The target is a DJ-1 family protein.

Target sequence: MMKVMVPLTDGFEEIEALTVVDVLRRAGLDVETVGVVRSVVKGAHGVRVMADKRLMEVNPRQYDVIVLPGGPGYKTLARASKLMETLKEFHSKGKTIGAICAAPAVLAQAGILEEKRATIYPGMEKELSYPRGNRVVIDENIITSQGPGTAMEFALALVKKLKGNTEMMKLKQELVVS
Starting binder: SREERLQELDEEFEPEWEAYRAEFRAAKAIMNSEDATDEDKARYEEVREEFRAFKKEYAERWLRIAQ

The predicted pose of the binder on its target:
């Protein structure tokens, strides 16, 4: 069973983080929310969540996938040295990395988008060296997407990458996605 | 439309992007080998800079269309 880290910081986008957690858990993945600074994390729109773990308590090598939600909290993600080193290690090992909304800028700052296509929140394309306009961009092990309105598409793309097209289509039906 | 022009730009740049990526990956693999020379390092940096210049041209055109 693949294990997924969803790191959370104050200012995380609730739609993006929780859609990813919900959809990937429905797909049978072992998803853990990880508080970067503290266990109780306040989203960008005031939703408070108790993370499953704190970043200081986990061994990043035990995870197969990391998925970064967006929101203003992306700046705190980019400053977390343990998380940035985790991104570099995941990339060097070909482990799956997802990032949505502003969070693809964190991947760029980690130096792992040098030879990857990616997308990002509309208006932030200068953060990327090779931006694409697609709502979801899959380039090998890196999946990126644009924002809250693409969160379901992004999560389903992660399921397709991790569990295959048949499982993704099954979930699409169960989630009543057009 | 703006989306059609962005798609056309992407299609225009796609073959050259793939060529630069392949060359970059090949140079990087040689650079990371135990037998890598100063010449291999210099080649890697040259390829990397050409790739950056290409990506910069693409990004500038992309932004002009998207705005």

Both the structures and the effects below come from computation, with each predicted complex scored at its binding interface; none of it is measured.

## Phe13 to Met with Trp17 to Tyr

The starting binder is the first template. Choose one label for the pair Phe13 to Met and Trp17 to Tyr, both in helix 1: beneficial, detrimental or neutral?

Detrimental, by prediction. Trp17 packs against the target's Glu115, Lys116, Arg117 and Tyr130. Tyr17 keeps only Arg117 and Tyr130, though it gains a hydrogen bond to the backbone of Glu115. Residue 13 merely grazes Tyr130 either way. The smaller ring at 17 probably covers less of the target, but the mutations are not separated. The template stays.

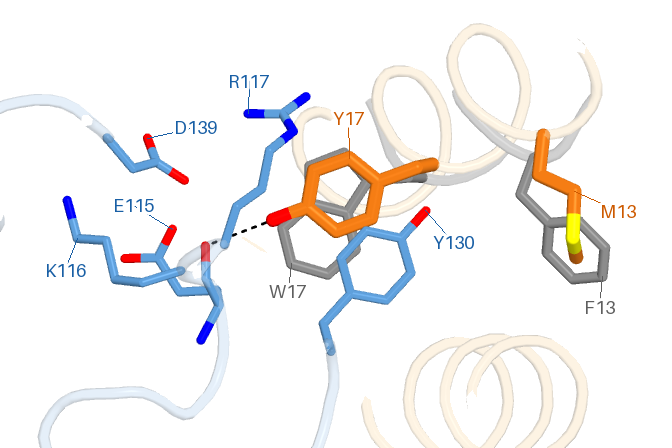
Phe13 to Met and Trp17 to Tyr, with the old side chains gray, the new ones orange and target residues Glu115, Lys116, Arg117, Tyr130 and Asp139 blue. Here and below, any dashes link polar atoms that lie close in one sampled model; the text follows the consensus of the predictions, so the two can differ.

## Arg25 to Tyr with Phe51 to Asn

If Arg25 in helix 1 becomes Tyr and Phe51 in helix 2 becomes Asn, is the complex more or less stable?

Much less stable, the model predicts. In the template, Arg25 forms salt bridges with target Glu115 and Glu140, and Phe51 packs on Glu115. The mutant's predicted complex is too uncertain to read new contacts from. A likely reason is that Tyr carries no positive charge to offer this acidic patch. The template is unchanged.

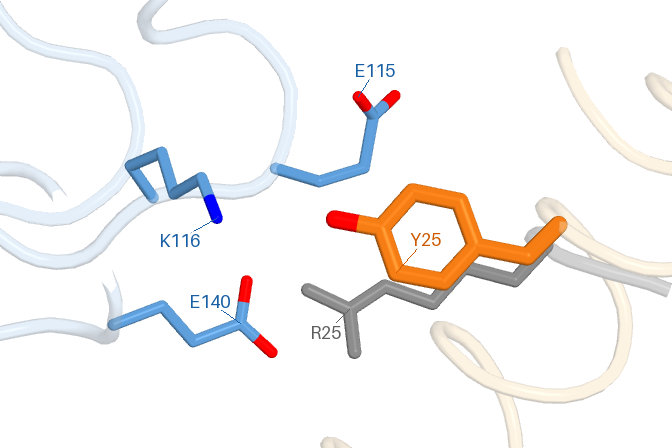
Arg25 to Tyr, shown with target residues Glu115, Lys116 and Glu140.

## Asp10 to Arg with Glu18 to Tyr

Do Asp10 to Arg and Glu18 to Tyr, both in helix 1, make the association less stable?

No, predicted stability is about the same. Asp10 has a salt bridge with target Arg132; Arg10 still packs there, but with like charges close together. Glu18 trades its salt bridge with target Arg117 for a hydrogen bond and packing from Tyr18. Perhaps the new contacts at 18 offset the lost attraction at 10. Neither mutation is kept.

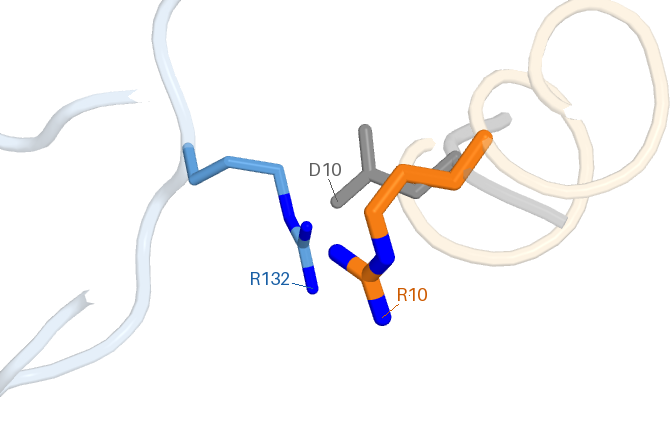
Asp10 to Arg, shown with target residue Arg132.

## Trp17 to Phe with Glu18 to Asp

Is there any binding benefit from Trp17 to Phe together with Glu18 to Asp?

No predicted benefit, and no harm. Phe17 holds on to target Arg117 and Tyr130 but gives up Glu115 and Lys116. Asp18 keeps the salt bridge with Arg117, as expected of a side chain with the same negative charge. A few contacts elsewhere also disappear, so the contacts alone don't explain why the result is level. The template stays.

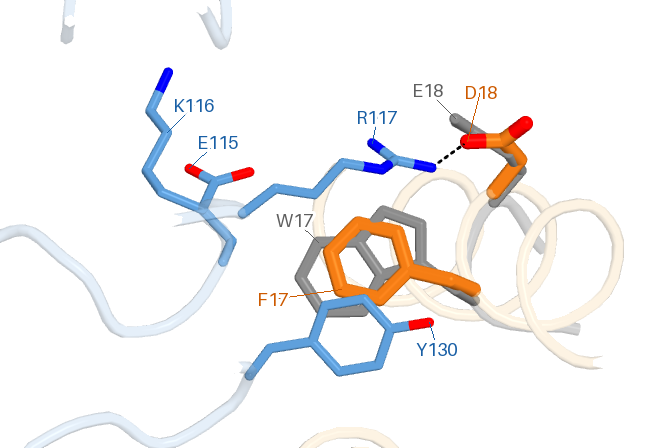
Trp17 to Phe and Glu18 to Asp, shown with target residues Glu115, Lys116, Arg117 and Tyr130.

## Phe13 to Gln with Arg52 to Asn

Comment on whether Phe13 to Gln in helix 1 and Arg52 to Asn in helix 2 favour or disfavour binding.

They are predicted to do neither. Gln13 brushes target Tyr130 as lightly as Phe13 does. Arg52 has no lasting contact with the target, and Asn52 makes only a faint one with Glu114. Both positions appear to sit at the margin of the interface, which would explain the small effect. The template is unchanged.

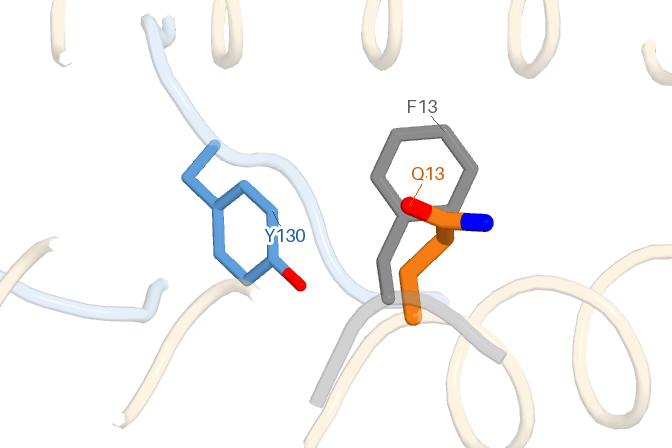
Phe13 to Gln, shown with target residue Tyr130.

## Glu14 to Leu with Leu63 to Phe

Choose one label for Glu14 to Leu in helix 1 with Leu63 to Phe in helix 2: beneficial, detrimental or neutral?

Beneficial, by prediction. Glu14 loses its salt bridge with target Arg117, and Leu14 makes only light contact with Arg117 and Tyr130. Phe63 packs on both Glu125 and Lys126, where Leu63 reaches only Lys126. The larger side chain at 63 may help, though the pair doesn't show which mutation matters. Both go into the new template.

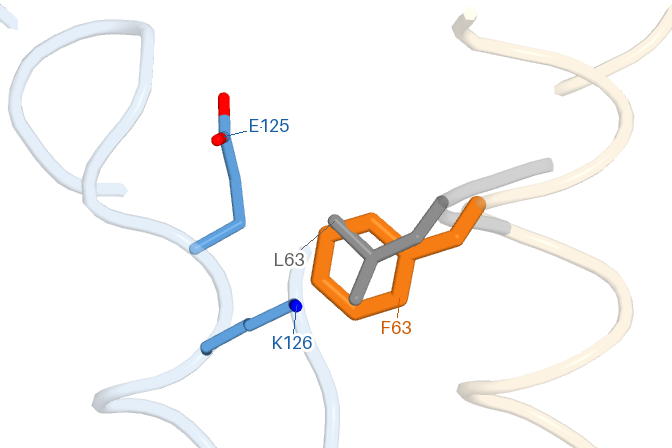
Leu63 to Phe, shown with target residues Glu125 and Lys126.

## Phe13 to Leu with Arg21 to Tyr

If Phe13 becomes Leu and Arg21 becomes Tyr, both in helix 1, is the complex more or less stable?

Much less stable, according to the prediction. Arg21 packs on target Glu115, hydrogen-bonds to its backbone and forms a salt bridge with Asp139. The mutant yields no reliable arrangement at the interface. Tyr has no positive charge to pair with Asp139, a plausible cause of the loss. The template stays as it was.

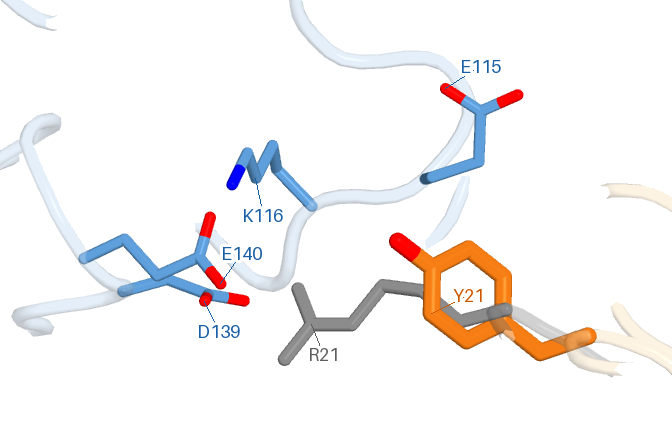
Arg21 to Tyr, shown with target residues Glu115, Lys116, Asp139 and Glu140.

## Leu14 to Tyr with Arg21 to Tyr

Does Arg21 to Tyr make the association less stable when its partner is Leu14 to Tyr, also in helix 1?

Yes, much less stable in the model. Leu14 has only slight contacts to lose, whereas Arg21 again gives up its links to target Glu115 and Asp139. Once more the predicted pose is too doubtful to interpret. The same mutation at 21 now appears in two strongly weakened pairs with different partners, which makes it the likelier cause without proving it. The template is kept.

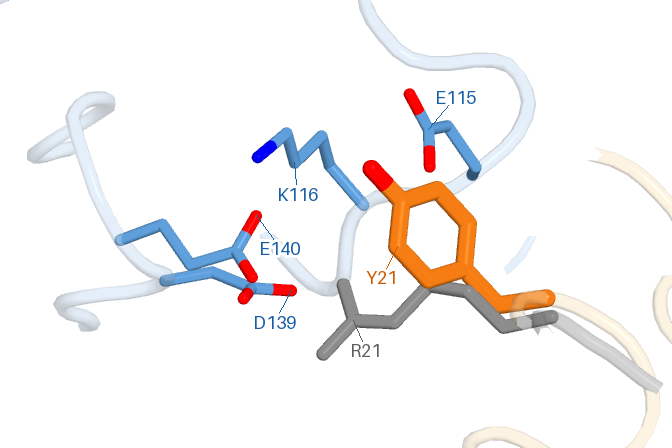
Arg21 to Tyr, with the mutant laid onto the earlier design's pose and target residues Glu115, Lys116, Asp139 and Glu140.

## Trp17 to Phe with Arg21 to Lys

Is there any binding benefit from Trp17 to Phe with Arg21 to Lys?

None predicted, but no liability either. Phe17 packs on the same four target residues as Trp17. Lys21 loses the hydrogen bond to the backbone of Glu115, yet still packs there and forms salt bridges with Asp139 and Glu140. Retaining the positive charge probably explains why this change at 21 is tolerated. The template does not change.

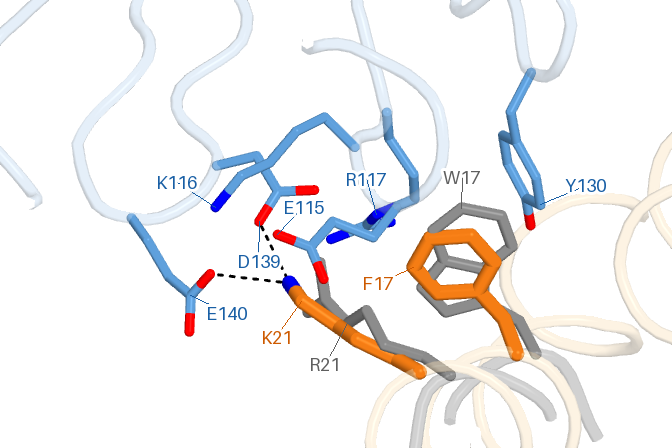
Trp17 to Phe and Arg21 to Lys, shown with target residues Glu115, Lys116, Arg117, Tyr130, Asp139 and Glu140.

## Tyr58 to Pro with Trp62 to Phe

Comment on whether Tyr58 to Pro and Trp62 to Phe, both in helix 2, favour or disfavour binding.

They are predicted to disfavour it. Tyr58 packs on target Tyr130 and Pro131 and hydrogen-bonds to the backbone of Pro131; Pro58 keeps only Tyr130. Phe62 shifts from Glu125 and Pro131 to Tyr130 and Arg132, and loses a backbone hydrogen bond of its own. Proline also tends to disrupt a helix, which may add to the harm. The template stays.

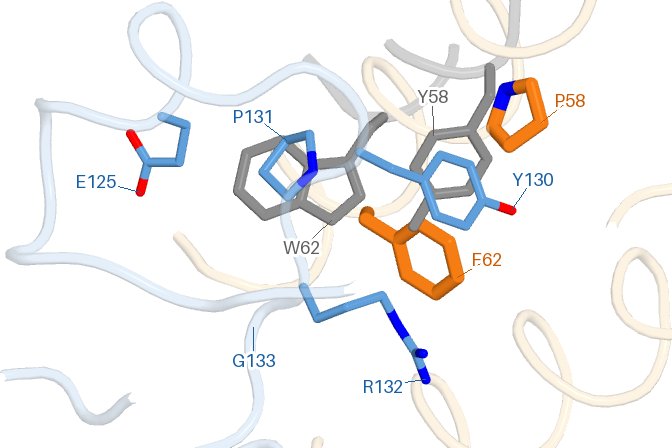
Tyr58 to Pro and Trp62 to Phe, shown with target residues Glu125, Tyr130, Pro131, Arg132 and Gly133.

## Arg21 to Phe with Tyr58 to Leu

Choose one label for Arg21 to Phe in helix 1 with Tyr58 to Leu in helix 2: beneficial, detrimental or neutral?

Strongly detrimental, by prediction. The template's Arg21 contacts with target Glu115 and Asp139 are at stake, as is Tyr58's hydrogen bond to Pro131. No dependable contacts can be read for the mutant. Both replacements are nonpolar and can supply neither the charge nor the hydrogen bond, a probable reason for the drop. The template is retained.

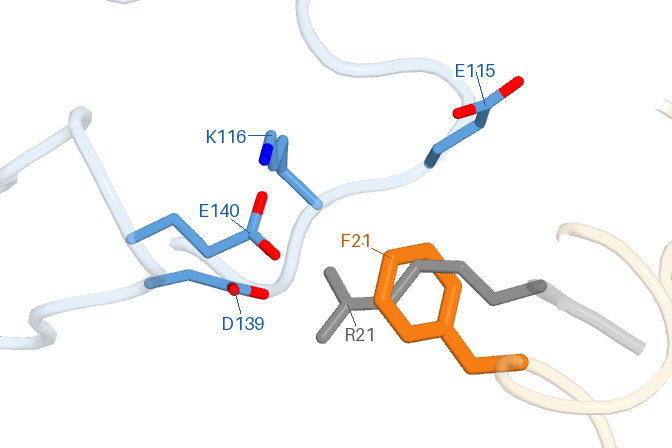
Arg21 to Phe, shown with target residues Glu115, Lys116, Asp139 and Glu140.

## Trp17 to Phe with Trp62 to Phe

If Trp17 in helix 1 and Trp62 in helix 2 both become Phe, is the complex more or less stable?

More stable, the model predicts. Phe17 packs on target Lys116, Arg117 and Tyr130, letting go of Glu115. Phe62 gives up the hydrogen bond to the backbone of Pro131 but packs on Glu125, Pro131 and Arg132. Phe evidently keeps most of the aromatic packing, but the contacts don't clearly account for a gain. Both mutations join the template.

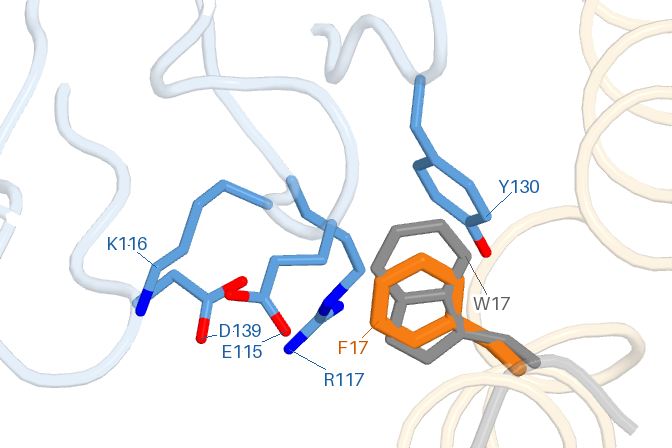
Trp17 to Phe, shown with target residues Glu115, Lys116, Arg117, Tyr130 and Asp139.

## Arg21 to Asn with Arg25 to Phe

Do Arg21 to Asn and Arg25 to Phe, both in helix 1, make the association less stable?

Yes, by a large predicted margin. Between them, the two arginines form salt bridges with target Glu115, Asp139 and Glu140. The mutant removes both positive charges, and its interface can't be modelled with confidence. Losing that charge beside an acidic patch is the likely problem, though the two positions aren't tested apart. The template stands.

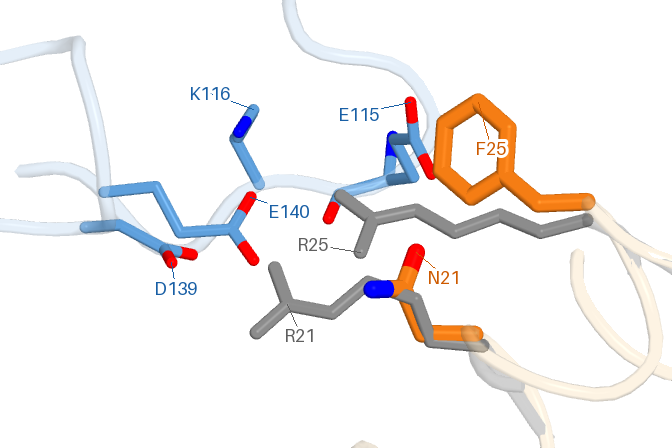
Arg21 to Asn and Arg25 to Phe, with the mutant laid onto the earlier design's pose and target residues Glu115, Lys116, Asp139 and Glu140.

## Phe13 to Ile with Leu14 to Phe

Is there any binding benefit from Phe13 to Ile with Leu14 to Phe, side by side in helix 1?

None; the pair is a predicted liability. Yet Ile13 packs on target Tyr130 more firmly than Phe13 does, Phe14 still packs on Arg117, and Phe17 gains Glu115. The listed contacts don't explain the weaker result. The template is unchanged.

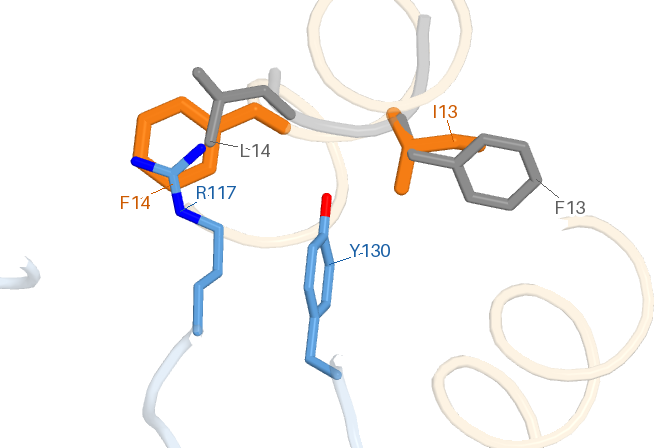
Phe13 to Ile and Leu14 to Phe, shown with target residues Arg117 and Tyr130.

## Arg48 to Tyr with Tyr58 to Val

Comment on whether Arg48 to Tyr and Tyr58 to Val, both in helix 2, favour or disfavour binding.

They disfavour it, by prediction. Arg48 has a salt bridge with target Glu114, which Tyr48 only skims. Val58 still packs on Tyr130 but loses Pro131 entirely, both the packing and the backbone hydrogen bond. Each replacement lacks a polar or charged interaction that the template has, which may be why the mutant suffers. The template stays.

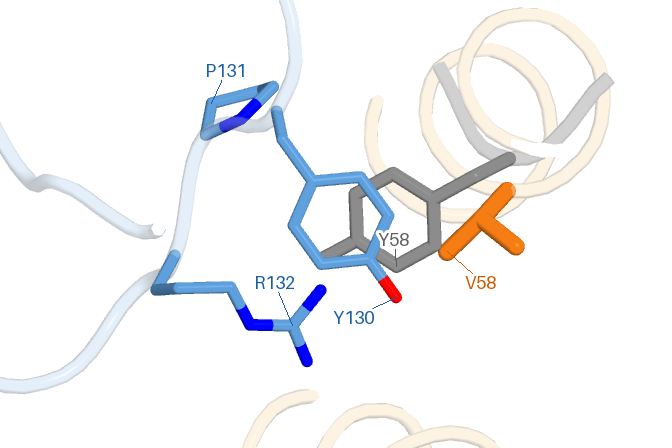
Tyr58 to Val, shown with target residues Tyr130, Pro131 and Arg132.

## Phe24 to Ile with Tyr58 to Trp

Choose one label for Phe24 to Ile in helix 1 with Tyr58 to Trp in helix 2: beneficial, detrimental or neutral?

Strongly detrimental, by prediction. Phe24 packs on target Glu114 and Glu115, while Ile24 finds no lasting partner. Trp58 keeps Tyr130 but loses Pro131. Being aromatic is apparently not enough at 58, perhaps because Trp doesn't replace the hydrogen bond made by Tyr. The shares of the two mutations remain unknown, and the template is kept.

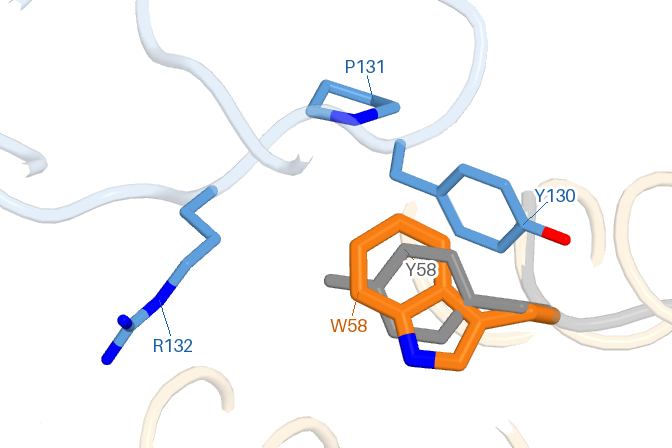
Tyr58 to Trp, shown with target residues Tyr130, Pro131 and Arg132.

## Leu14 to Asp with Ala66 to Leu

If Leu14 in helix 1 becomes Asp and Ala66 in helix 2 becomes Leu, is the complex more or less stable?

More stable, the model predicts. Leu14 packs on target Arg117; Asp14 forms salt bridges with both Arg117 and Arg132. Ala66 has no lasting contact, but Leu66 packs on Glu125. Asp10 and Gln7 lose some polar contacts, so the gain has a cost. Negative charge facing two arginines is a reasonable explanation, with Leu66 possibly contributing. Both mutations enter the template.

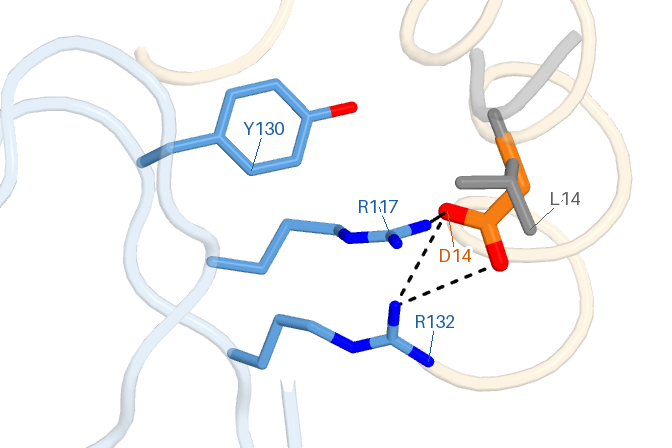
Leu14 to Asp, shown with target residues Arg117, Tyr130 and Arg132.

## Asp14 to Leu with Phe17 to Met

Do Asp14 to Leu and Phe17 to Met, both in helix 1, make the association less stable?

Yes, much less stable by prediction. Leu14 loses both salt bridges and only lightly meets target Arg117. Met17 keeps Tyr130 but drops Lys116 and Arg117. The loss of charge at 14 and of an aromatic ring at 17 could each contribute. The template stays.

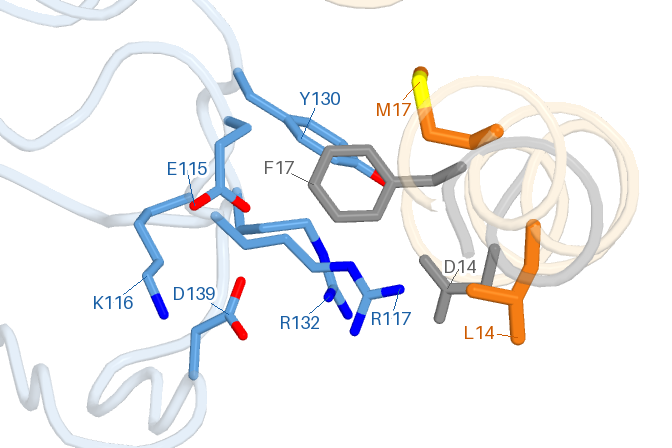
Asp14 to Leu and Phe17 to Met, shown with target residues Glu115, Lys116, Arg117, Tyr130, Arg132 and Asp139.

## The best design and what this target wants

The best design is the Leu14 to Asp and Ala66 to Leu mutant, predicted to bind far better than the starting binder. Relative to that start, it carries Glu14 to Asp, Trp17 to Phe, Trp62 to Phe, Leu63 to Phe and Ala66 to Leu.

Final binder: SREERLQELDEEFDPEFEAYRAEFRAAKAIMNSEDATDEDKARYEEVREEFRAFKKEYAERFFRILQ

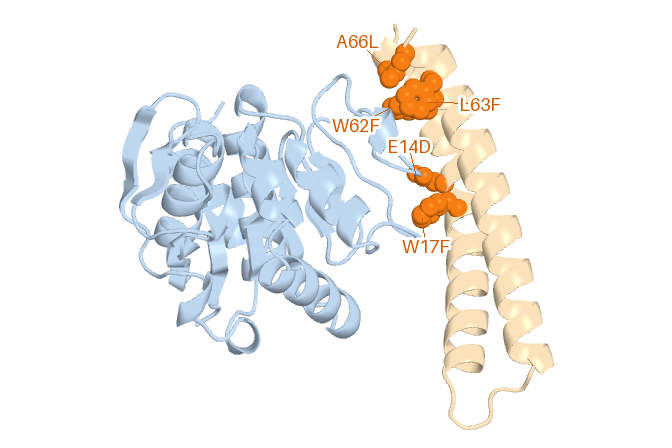
The whole final complex, with the target pale blue, the binder pale orange and the side chains that differ from the start as orange spheres.

What do the predictions favor in a binder for this target? First, positive charge at 21 and 25, facing target Glu115, Asp139 and Glu140. Every pair that removes the charge at either position does far worse, while Lys at 21 holds level. Next, Tyr at 58, which packs on Tyr130 and Pro131 and hydrogen-bonds to the backbone of Pro131. Pro, Leu, Val and Trp there all appear in weakened pairs.

Position 17 favors Phe, with Tyr and Met both in losing pairs. Position 14 suits Asp, near Arg117 and Arg132; Leu also appears in an improved pair, but Tyr and Phe do not. Positions 10 and 18 tolerate change, at least together. Toward the end of helix 2, Phe62, Phe63 and Leu66 offer nonpolar packing around Glu125, Lys126, Pro131 and Arg132.

The main things to avoid are uncharged side chains at 21 and 25 and the loss of Tyr58. Changes to Phe24, Arg48 and Phe51 also look risky, though each is tried only once. Because all the mutations come in pairs, the credit given to any single position remains tentative.